# Fitting a minibinder to a fungal AMMECR1 domain

A protein surface that mixes aromatic rings, charged side chains and exposed backbone poses a chemical problem: a partner must cover the nonpolar parts while making up for the water it strips from the polar ones. Here that surface belongs to an AMMECR1 domain-containing protein from Fungi incertae sedis, and the sequence shown may be one domain of it. The partner is a helical minibinder of 63 residues.

Target sequence: MVATKEHCFYCFDVLLAHLRREPTPAPRFHNEAFPLFVTWNMIKYGEKELRGCIGSFRPLPLIQGLKQFALNSALEDSRFPPINLAETPYLSCAVSLLINFEEADNYLDWEIGKHGIWIEFKNTDGKKNTATYLPEVMPEQGWTKEETIQSLLRKGAFRGPITPEVCQSIKLTRYQSSKMEVTRQEYDQARGL

Starting binder: GFESMQDFIDEMLELFESNNPDPSKAQAKARVDRIIAKLRENYGDDPEDLLYVFLGYLLLPPR

In silico complex, binder last:
């Protein structure tokens, strides 16, 4: 297991220390580098709702990356107001580490539910564009591979008709995610609080 | 490739607007400018390197 509960506990350490204007506690894990995402969810009335999610496809050493993106995801996700201290008892934290990047043989050479995908394509003016979806997006949306590729081309700002020739020209990279999630209650228990 | 930093900024604004509801174009522009300025401080001025981090601000699951 690449992502661990200690990664998630550190994200809580970082967020709580920041909101309390205290020094960040020392990390308790090895500082290997990965592309990573930090997700905050709010637990209300038994329902889990997205509260912030920011990350990077550029590999970062975990200590620096988790510190940066625990805060960015909590405070700088423009879809949401900044997380405040009163909200923190109701949070869960997920850490996603991206692994196993592979060039695919063609634009359909990936598995729904297993892979995230990164595409590179040229629009009608010859400029190279990119776009990506994390592994969980396609199952959550209930998309086929074809629906995913159409959506992803539009996400990457492809503006022309989506033809077989366009699809066949896509360079696809597939990857996987190691994800761990803990609740504030799990964090409190692990820290003797 | 990008032909210039301004070309990169313009394309990232287009991607940002396509992926995030925003009440005004001025607010979207200001947000993208701030993100890119911070990324340049941390990662340098190569648009290809900056793209890899900027996309992390856009990889939000649809709701």
């Amino acid at each position: 297991m690449v992502a661990t509960k200690e990664h998630c506990f550190y994200c809580f350490d970082v967020l709580l220390a920041h909101l309390r204007r205290e020094p960040t506690p020392a990390p308790r894990f090895h500082n290997e580098a990965f592309p990573l995402f930090v997700t905050w969810n709010m637990i209300k009335y038994g329902e889990k709702e997205l509260r912030g999610c920011i990350g990077s496809f550029r590999p970062l050493p975990l200590i620096q990356g988790l510190k940066q993106f625990a805060l960015n995801s909590a405070l700088e996700d423009s879809r949401f107001p900044p997380i405040n201290l009163a909200e923190t008892p109701y949070l869960s934290c997920a850490v996603s580490l991206l692994i196993n990047f592979e060039e695919a043989d063609n634009y359909l050479d990936w598995e729904i539910g297993k892979h995230g995908i990164w595409i590179e394509f040229k629009n009608t003016d010859g400029k190279k564009n990119t776009a990506t979806y994390l592994p969980e997006v396609m199952p959550e949306q209930g998309w086929t591979k074809e629906e995913t590729i159409q959506s992803l081309l539009r996400k990457g700002a492809f503006r022309g008709p989506i033809t077989p020739e366009v699809c066949q020209s896509i360079k696809l990279t597939r990857y996987q995610s190691s994800k761990m999630e803990v609740t504030r209650q799990e964090y409190d228990q692990a820290r003797g609080l | 490739g990008f032909e210039s930093m301004q070309d990169f900024i313009d394309e990232m604004l287009e991607l940002f607007e396509s992926n995030n509801p925003d009440p005004s174009k001025a607010q979207a522009k200001a947000r993208v400018d701030r993100i890119i300025a911070k990324l340049r401080e941390n990662y340098g001025d190569d648009p290809e390197d900056l793209l890899y981090v900027f996309l992390g601000y856009l990889l939000l699951p649809p709701r």

All structures and outcomes here come from a structure prediction model, not from measurement, and real binding may differ. Each round alters the parent sequence, meaning the best design so far, and is compared with it. Substitutions are always in the binder.

## Along the helices and the tail

Round 1. Leu15 in helix 1 and Leu55 in helix 3 have no assignable partners, since the starting binder cannot be placed reliably on the target. What is the effect of Leu15 to Tyr together with Leu55 to Val?

Prediction: The variant scores below the parent sequence. Its placement is also uncertain, so contacts cannot explain the result, and neither substitution can be singled out.

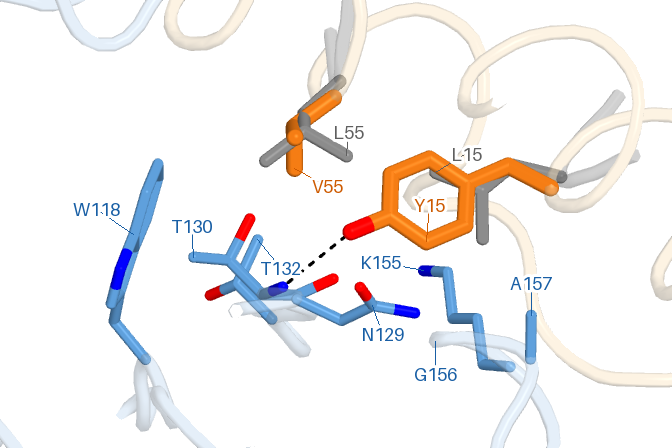
Leu15 to Tyr and Leu55 to Val near target Trp118, Thr130 and Gly156, with old side chains gray, new ones orange and target residues blue. Each close-up shows one of several predicted models, with close polar atoms joined by dashes; the description keeps to bonds found in a majority of the models.

Round 2. Lys38 in helix 2 and Gly56 in helix 3 likewise lack dependable contacts. How does the binder fare with Lys38 to His and Gly56 to Trp?

Prediction: The pair is disfavored by the calculation, and no clear binding mode emerges. A bulky indole may be hard to fit where glycine stood, but the histidine could also be responsible.

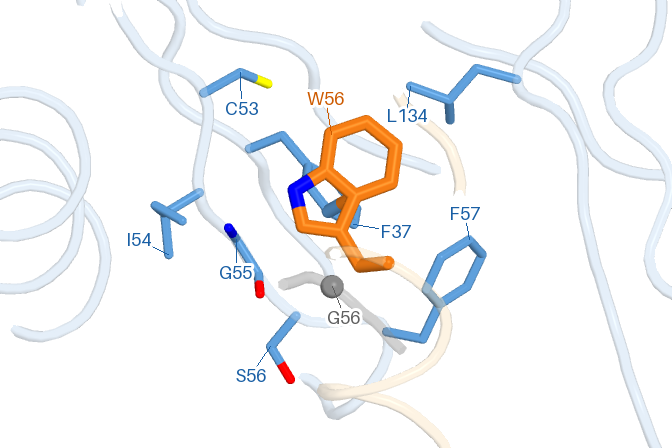
Gly56 to Trp, with target Phe37, Gly55 and Phe57.

Round 3. Leu60 lies in the tail, the loop after helix 3, with its partners undefined. What does Leu60 to His do?

Prediction: Predicted affinity falls. The binder still has no settled position, so a cost from losing nonpolar surface is only a guess.

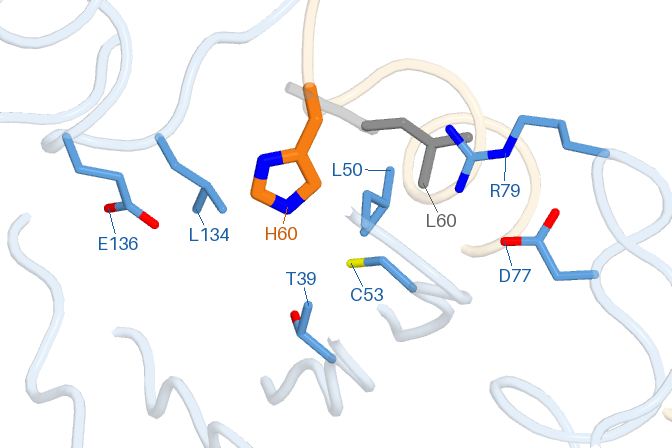
Leu60 to His, with target Leu50, Cys53 and Arg79.

## The face of helix 3 and its surroundings

Round 4. Leu51, in helix 3, has no established contact. What follows when Leu51 to Glu introduces a negative charge?

Prediction: The predicted effect is neutral, and the parent sequence stays. The complex remains too uncertain to show why.

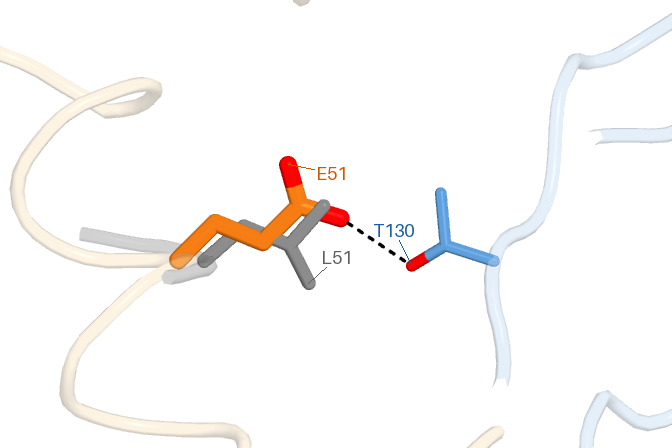
Leu51 to Glu, with target Thr130.

Round 5. The partners of neighboring Tyr52 are also unknown. How does Tyr52 to Ile, trading a ring for a branched side chain, compare?

Prediction: The variant is expected to be a weaker binder. The ring or its hydroxyl may be useful, but there is no trustworthy arrangement against which to check this.

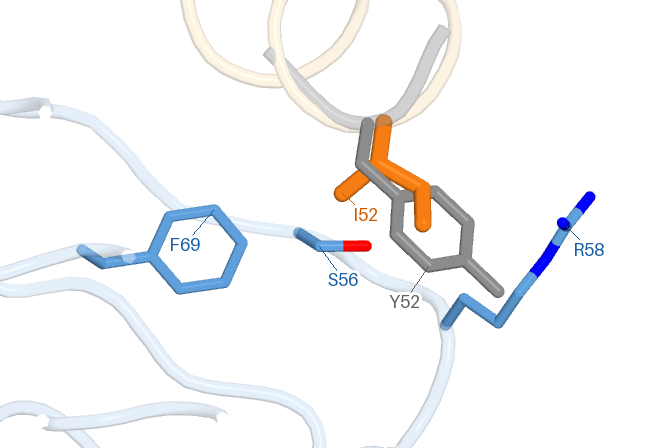
Tyr52 to Ile, with the old binder laid onto the new pose beside target Ser56, Arg58 and Phe69.

Round 6. Leu55 in helix 3 still has no defined partner. What happens with Leu55 to Met, similar in size but unbranched?

Prediction: Predicted affinity rises sharply, and this variant becomes the parent sequence. The binder now takes a definite position, with Met55 against target Phe57, Trp118, Thr130 and Ala131. Methionine's flexible chain and polarizable sulfur probably fit this aromatic patch in a way branched leucine cannot. Valine in round 1 is consistent with that reading, though it was not tested alone.

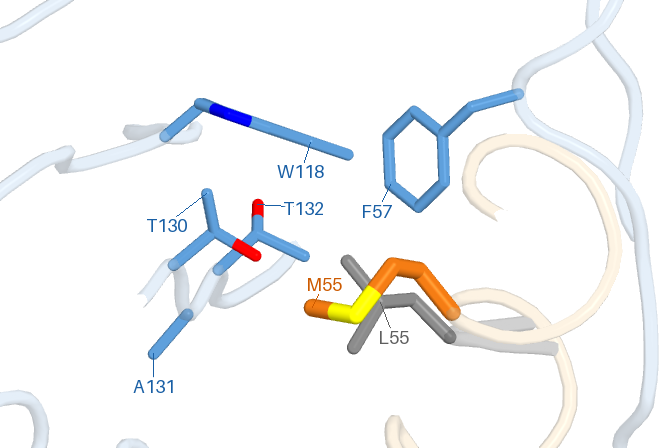
Leu55 to Met, with target Phe57, Trp118, Thr130 and Ala131.

Round 7. Asn19 in helix 1 hydrogen-bonds to the backbone and side chain of target Lys155, while Leu59 in the tail rests on target Phe37, Phe57 and Leu134. What comes of Asn19 to Ser with Leu59 to Ala?

Prediction: The pair scores above the parent sequence, and both substitutions are carried forward. Ser19 only grazes target Lys155, and Ala59 keeps leucine's partners. Lost hydrogen bonds do not explain a gain. A methyl group might let the tail sit closer, but the credit cannot be assigned to either change.

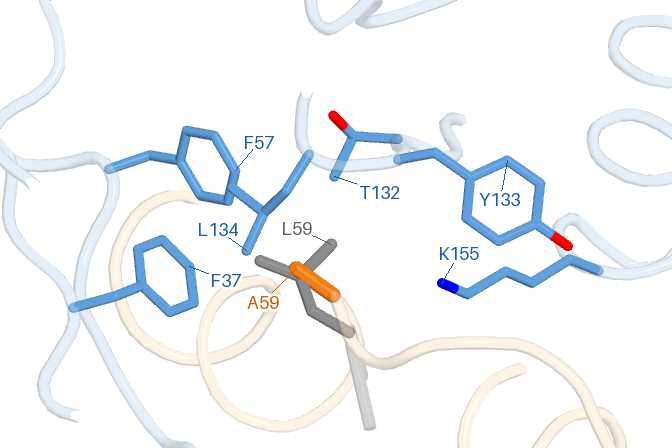
Leu59 to Ala, with target Phe37, Phe57 and Leu134.

## Where helix 3 meets the tail

Round 8. Leu58 begins the tail, and its backbone hydrogen-bonds to target Lys155. How does the design respond to Leu58 to Pro?

Prediction: The predicted effect is strongly negative. The binder no longer has a reliable placement. Proline restricts backbone angles and lacks an amide hydrogen, so it probably distorts the exit from the helix.

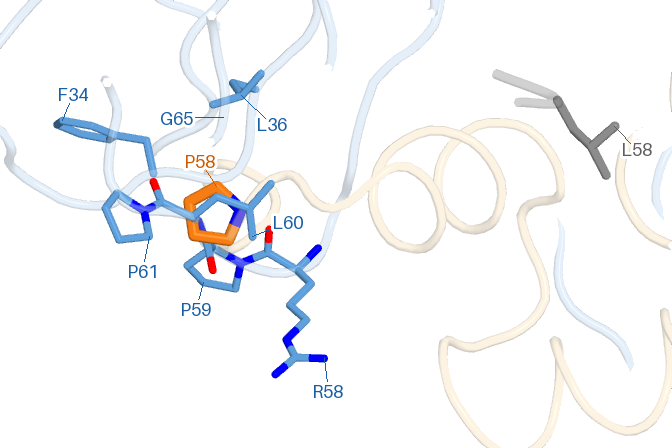
Leu58 to Pro, with the variant laid onto the earlier design's pose and target Phe34, Leu36 and Arg58 drawn.

Round 9. At the end of helix 3, Gly56 shares a main-chain hydrogen bond with target Gly55, and Tyr57 lies against target Ile54. What is expected from Gly56 to Tyr plus Tyr57 to Val?

Prediction: This variant scores far below the parent sequence. Its position on the target becomes uncertain. Added bulk at 56 may push the backbones apart, valine at 57 may cover too little surface, or both.

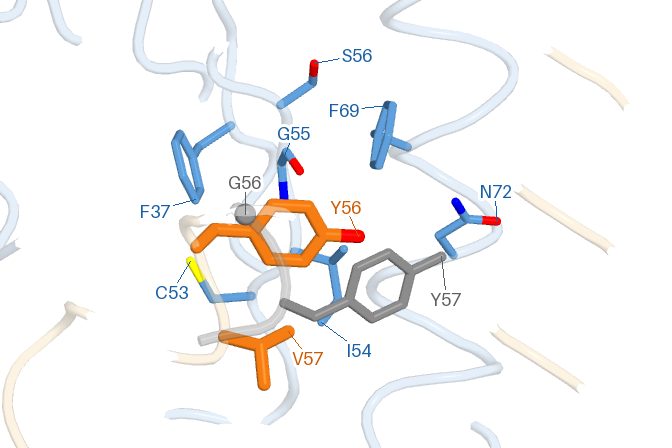
Gly56 to Tyr and Tyr57 to Val, with the variant laid onto the earlier design's pose near target Ile54, Gly55 and Asn72.

## The rim and the aromatic patch

Round 10. Asn42 in helix 2 just brushes target Gln68. What does the nonpolar replacement Asn42 to Leu bring?

Prediction: Predicted affinity holds about level, and the substitution is not kept. Leu42 makes the same glancing contact, suggesting that little of this position is buried against the target.

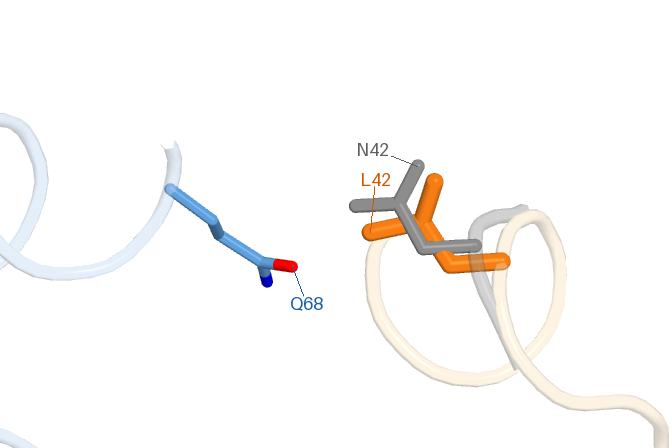
Asn42 to Leu, with target Gln68.

Round 11. In the current parent sequence, Met55 nestles against target Phe57, Trp118 and Ala131. What is the result of Met55 to Ala?

Prediction: The calculation disfavors it. Ala55 still touches target Phe57 and Trp118 but loses Ala131, and a new salt bridge from binder Glu11 to target Lys127 does not make up the difference. Alanine apparently fits the patch without filling it.

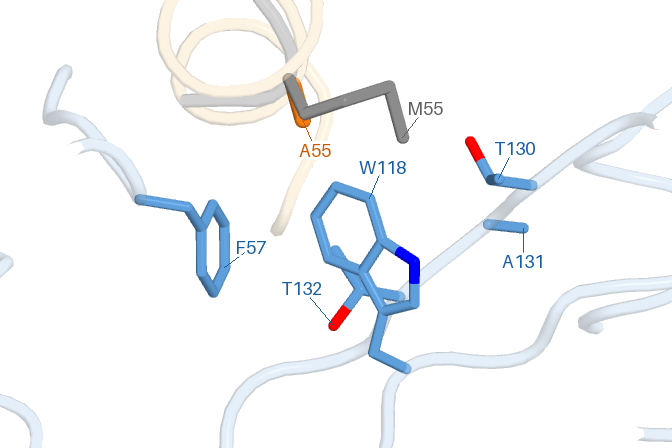
Met55 to Ala, with target Phe57, Trp118 and Ala131.

## The tail and the target's loops

Round 12. In the tail, Leu60 leans on target Cys53, while Pro62 has no consistent partner. How do Leu60 to Phe and Pro62 to Asn perform together?

Prediction: They score about level with the parent sequence, which is retained. Phe60 lies against target Arg79 instead, and Asn62 finds no lasting contact. One packing interaction may simply replace another, although opposing effects of the two changes cannot be excluded.

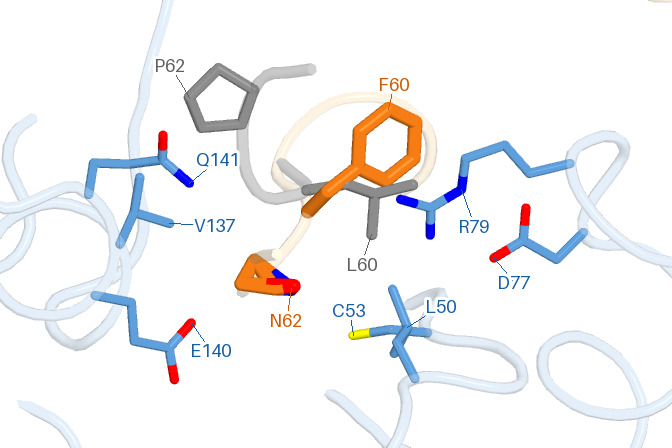
Leu60 to Phe and Pro62 to Asn, with target Cys53, Arg79 and Gln141.

Round 13. Leu58 engages target Lys155 through a hydrogen bond from its own backbone. What happens with Leu58 to Glu?

Prediction: A weaker binder is expected. That bond is gone, and Glu58 only skims target Ile54 and the stretch from Glu76 to Arg79. Binder Ser18 gains a hydrogen bond to the backbone of target Lys155, and binder Pro61 meets target Arg79. However, Ala59 loses target Phe37 and Leu60 loses target Cys53. The tail seems to shift, perhaps because a carboxylate is poorly suited to a site near target Glu76 and Asp77.

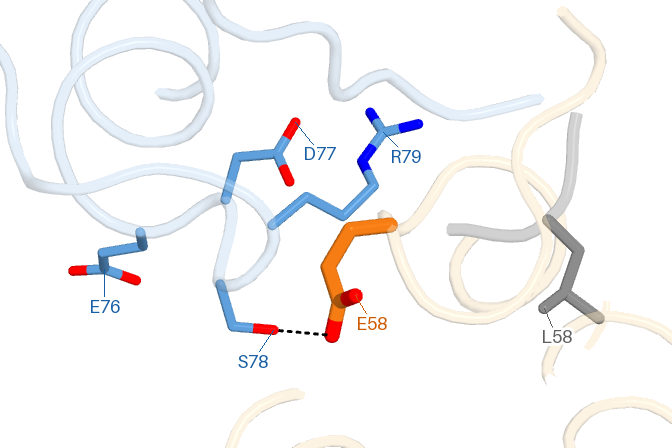
Leu58 to Glu, with the old binder laid onto the new pose beside target Glu76, Asp77, Ser78 and Arg79.

## The target's strand and its flanks

Round 14. Tyr57 in helix 3 covers target Ile54, a strand residue. What is the effect of Tyr57 to Asp?

Prediction: Predicted affinity falls steeply, and the binder loses its defined position. Aspartate probably cannot replace the ring's nonpolar packing, and target Glu76 and Asp77 may repel it. Unlike round 9, this isolates a role for Tyr57.

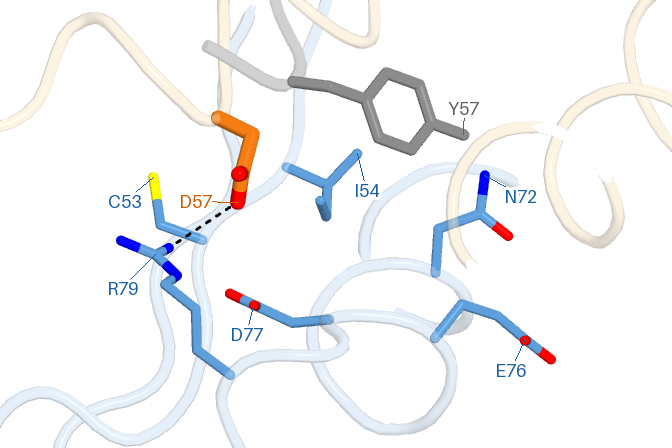
Tyr57 to Asp, with target Ile54, Asn72, Glu76 and Asp77.

Round 15. Asn42 in helix 2 has only its light contact with target Gln68. How does the larger side chain of Asn42 to Tyr fare?

Prediction: The calculation has no clear preference, so Asn42 stays. Tyr42 remains at the fringe of target Gln68, while binder Asp49 picks up a contact with target Arg58. Similar results for asparagine, leucine and tyrosine suggest a tolerant position.

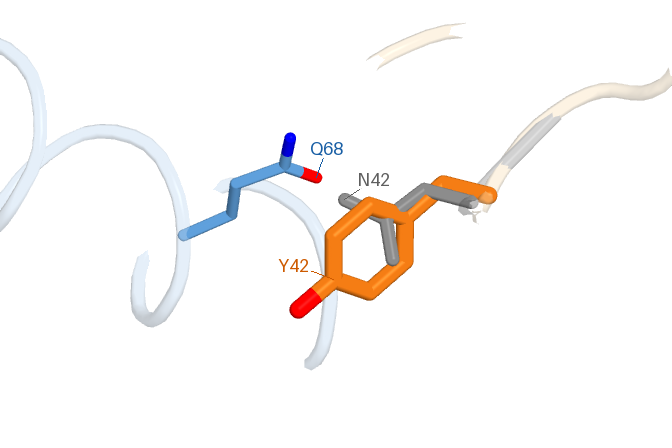
Asn42 to Tyr, with target Gln68.

Round 16. Gly56 in helix 3 is hydrogen-bonded, backbone to backbone, with target Gly55. What does Gly56 to Lys do?

Prediction: The variant is expected to be a much weaker binder. No dependable complex is found. Such a close approach of main chains probably leaves no room for a large side chain, which also fits the paired substitutions involving tryptophan and tyrosine.

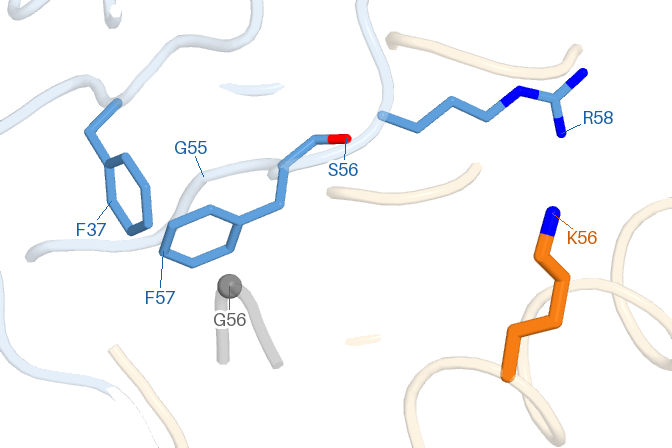
Gly56 to Lys, with the variant laid onto the earlier design's pose near target Phe37, Gly55 and Phe57.

Round 17. Ser18 in helix 1 sits just within reach of target Arg154, Lys155 and Ala157. What follows from Ser18 to Ile?

Prediction: The substitution is strongly favored by the calculation and joins the parent sequence. Ile18 presses against target Lys155 and Ala157, plausibly covering lysine's hydrocarbon stem and alanine's methyl group. Elsewhere, binder Phe16 meets target Ser78, binder Arg31 hydrogen-bonds to the same serine, and binder Tyr52 gains a main-chain hydrogen bond with target Arg58. Better local packing may therefore settle the whole binder.

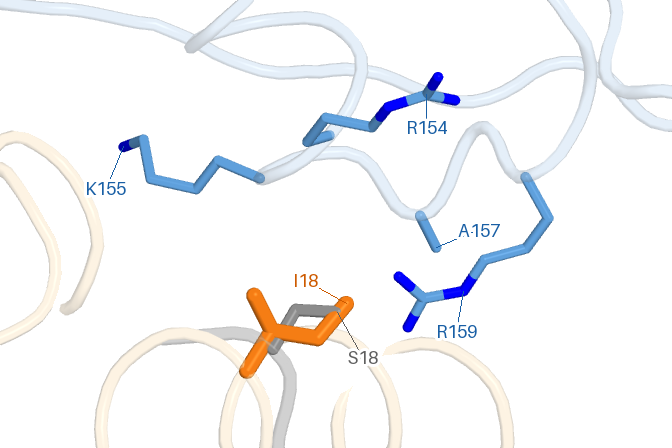
Ser18 to Ile, with target Arg154, Lys155, Ala157 and Arg159.

## The whole interface

The best design overall comes from round 17 and carries Ser18 to Ile, Asn19 to Ser, Leu55 to Met and Leu59 to Ala. It scores far above the starting binder, and its interface is predicted with confidence.

Final binder: GFESMQDFIDEMLELFEISNPDPSKAQAKARVDRIIAKLRENYGDDPEDLLYVFMGYLALPPR

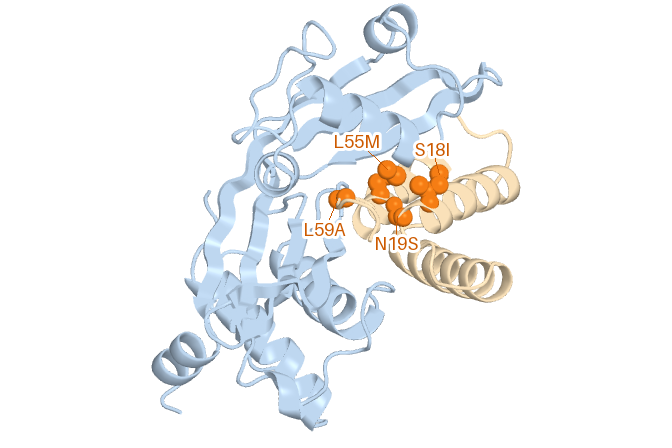
The whole final complex, with the target pale blue, the binder pale orange and side chains that differ from the start as orange spheres.

The predictions favor an interface built on helix 3 and the tail. At binder position 55 they favor methionine, long and unbranched, against target Phe57 and Trp118. At 56 they favor glycine, whose backbone bonds to target Gly55, and at 57 tyrosine, which covers target Ile54 and, in the final design, hydrogen-bonds to target Asn72. On helix 1, nonpolar isoleucine at 18 is much preferred to serine beside target Lys155 and Ala157.

In the favored tail, Leu58 offers its backbone to target Lys155, Ala59 sits among target Phe37, Phe57 and Leu134, and Leu60 contacts target Leu50, Cys53 and Arg79. Ala59 is supported only in combination with Ser19. Binder Tyr52 also appears worth keeping for its packing against target Phe57, Arg58 and Trp118, whereas position 42 accepts varied side chains.

The calculation disfavors bulk at binder position 56, aspartate at 57, proline or glutamate at 58, and a short or branched side chain at 55. Isoleucine at 52 and histidine at 60 are also disfavored, though both are tested only in a binder without a settled position.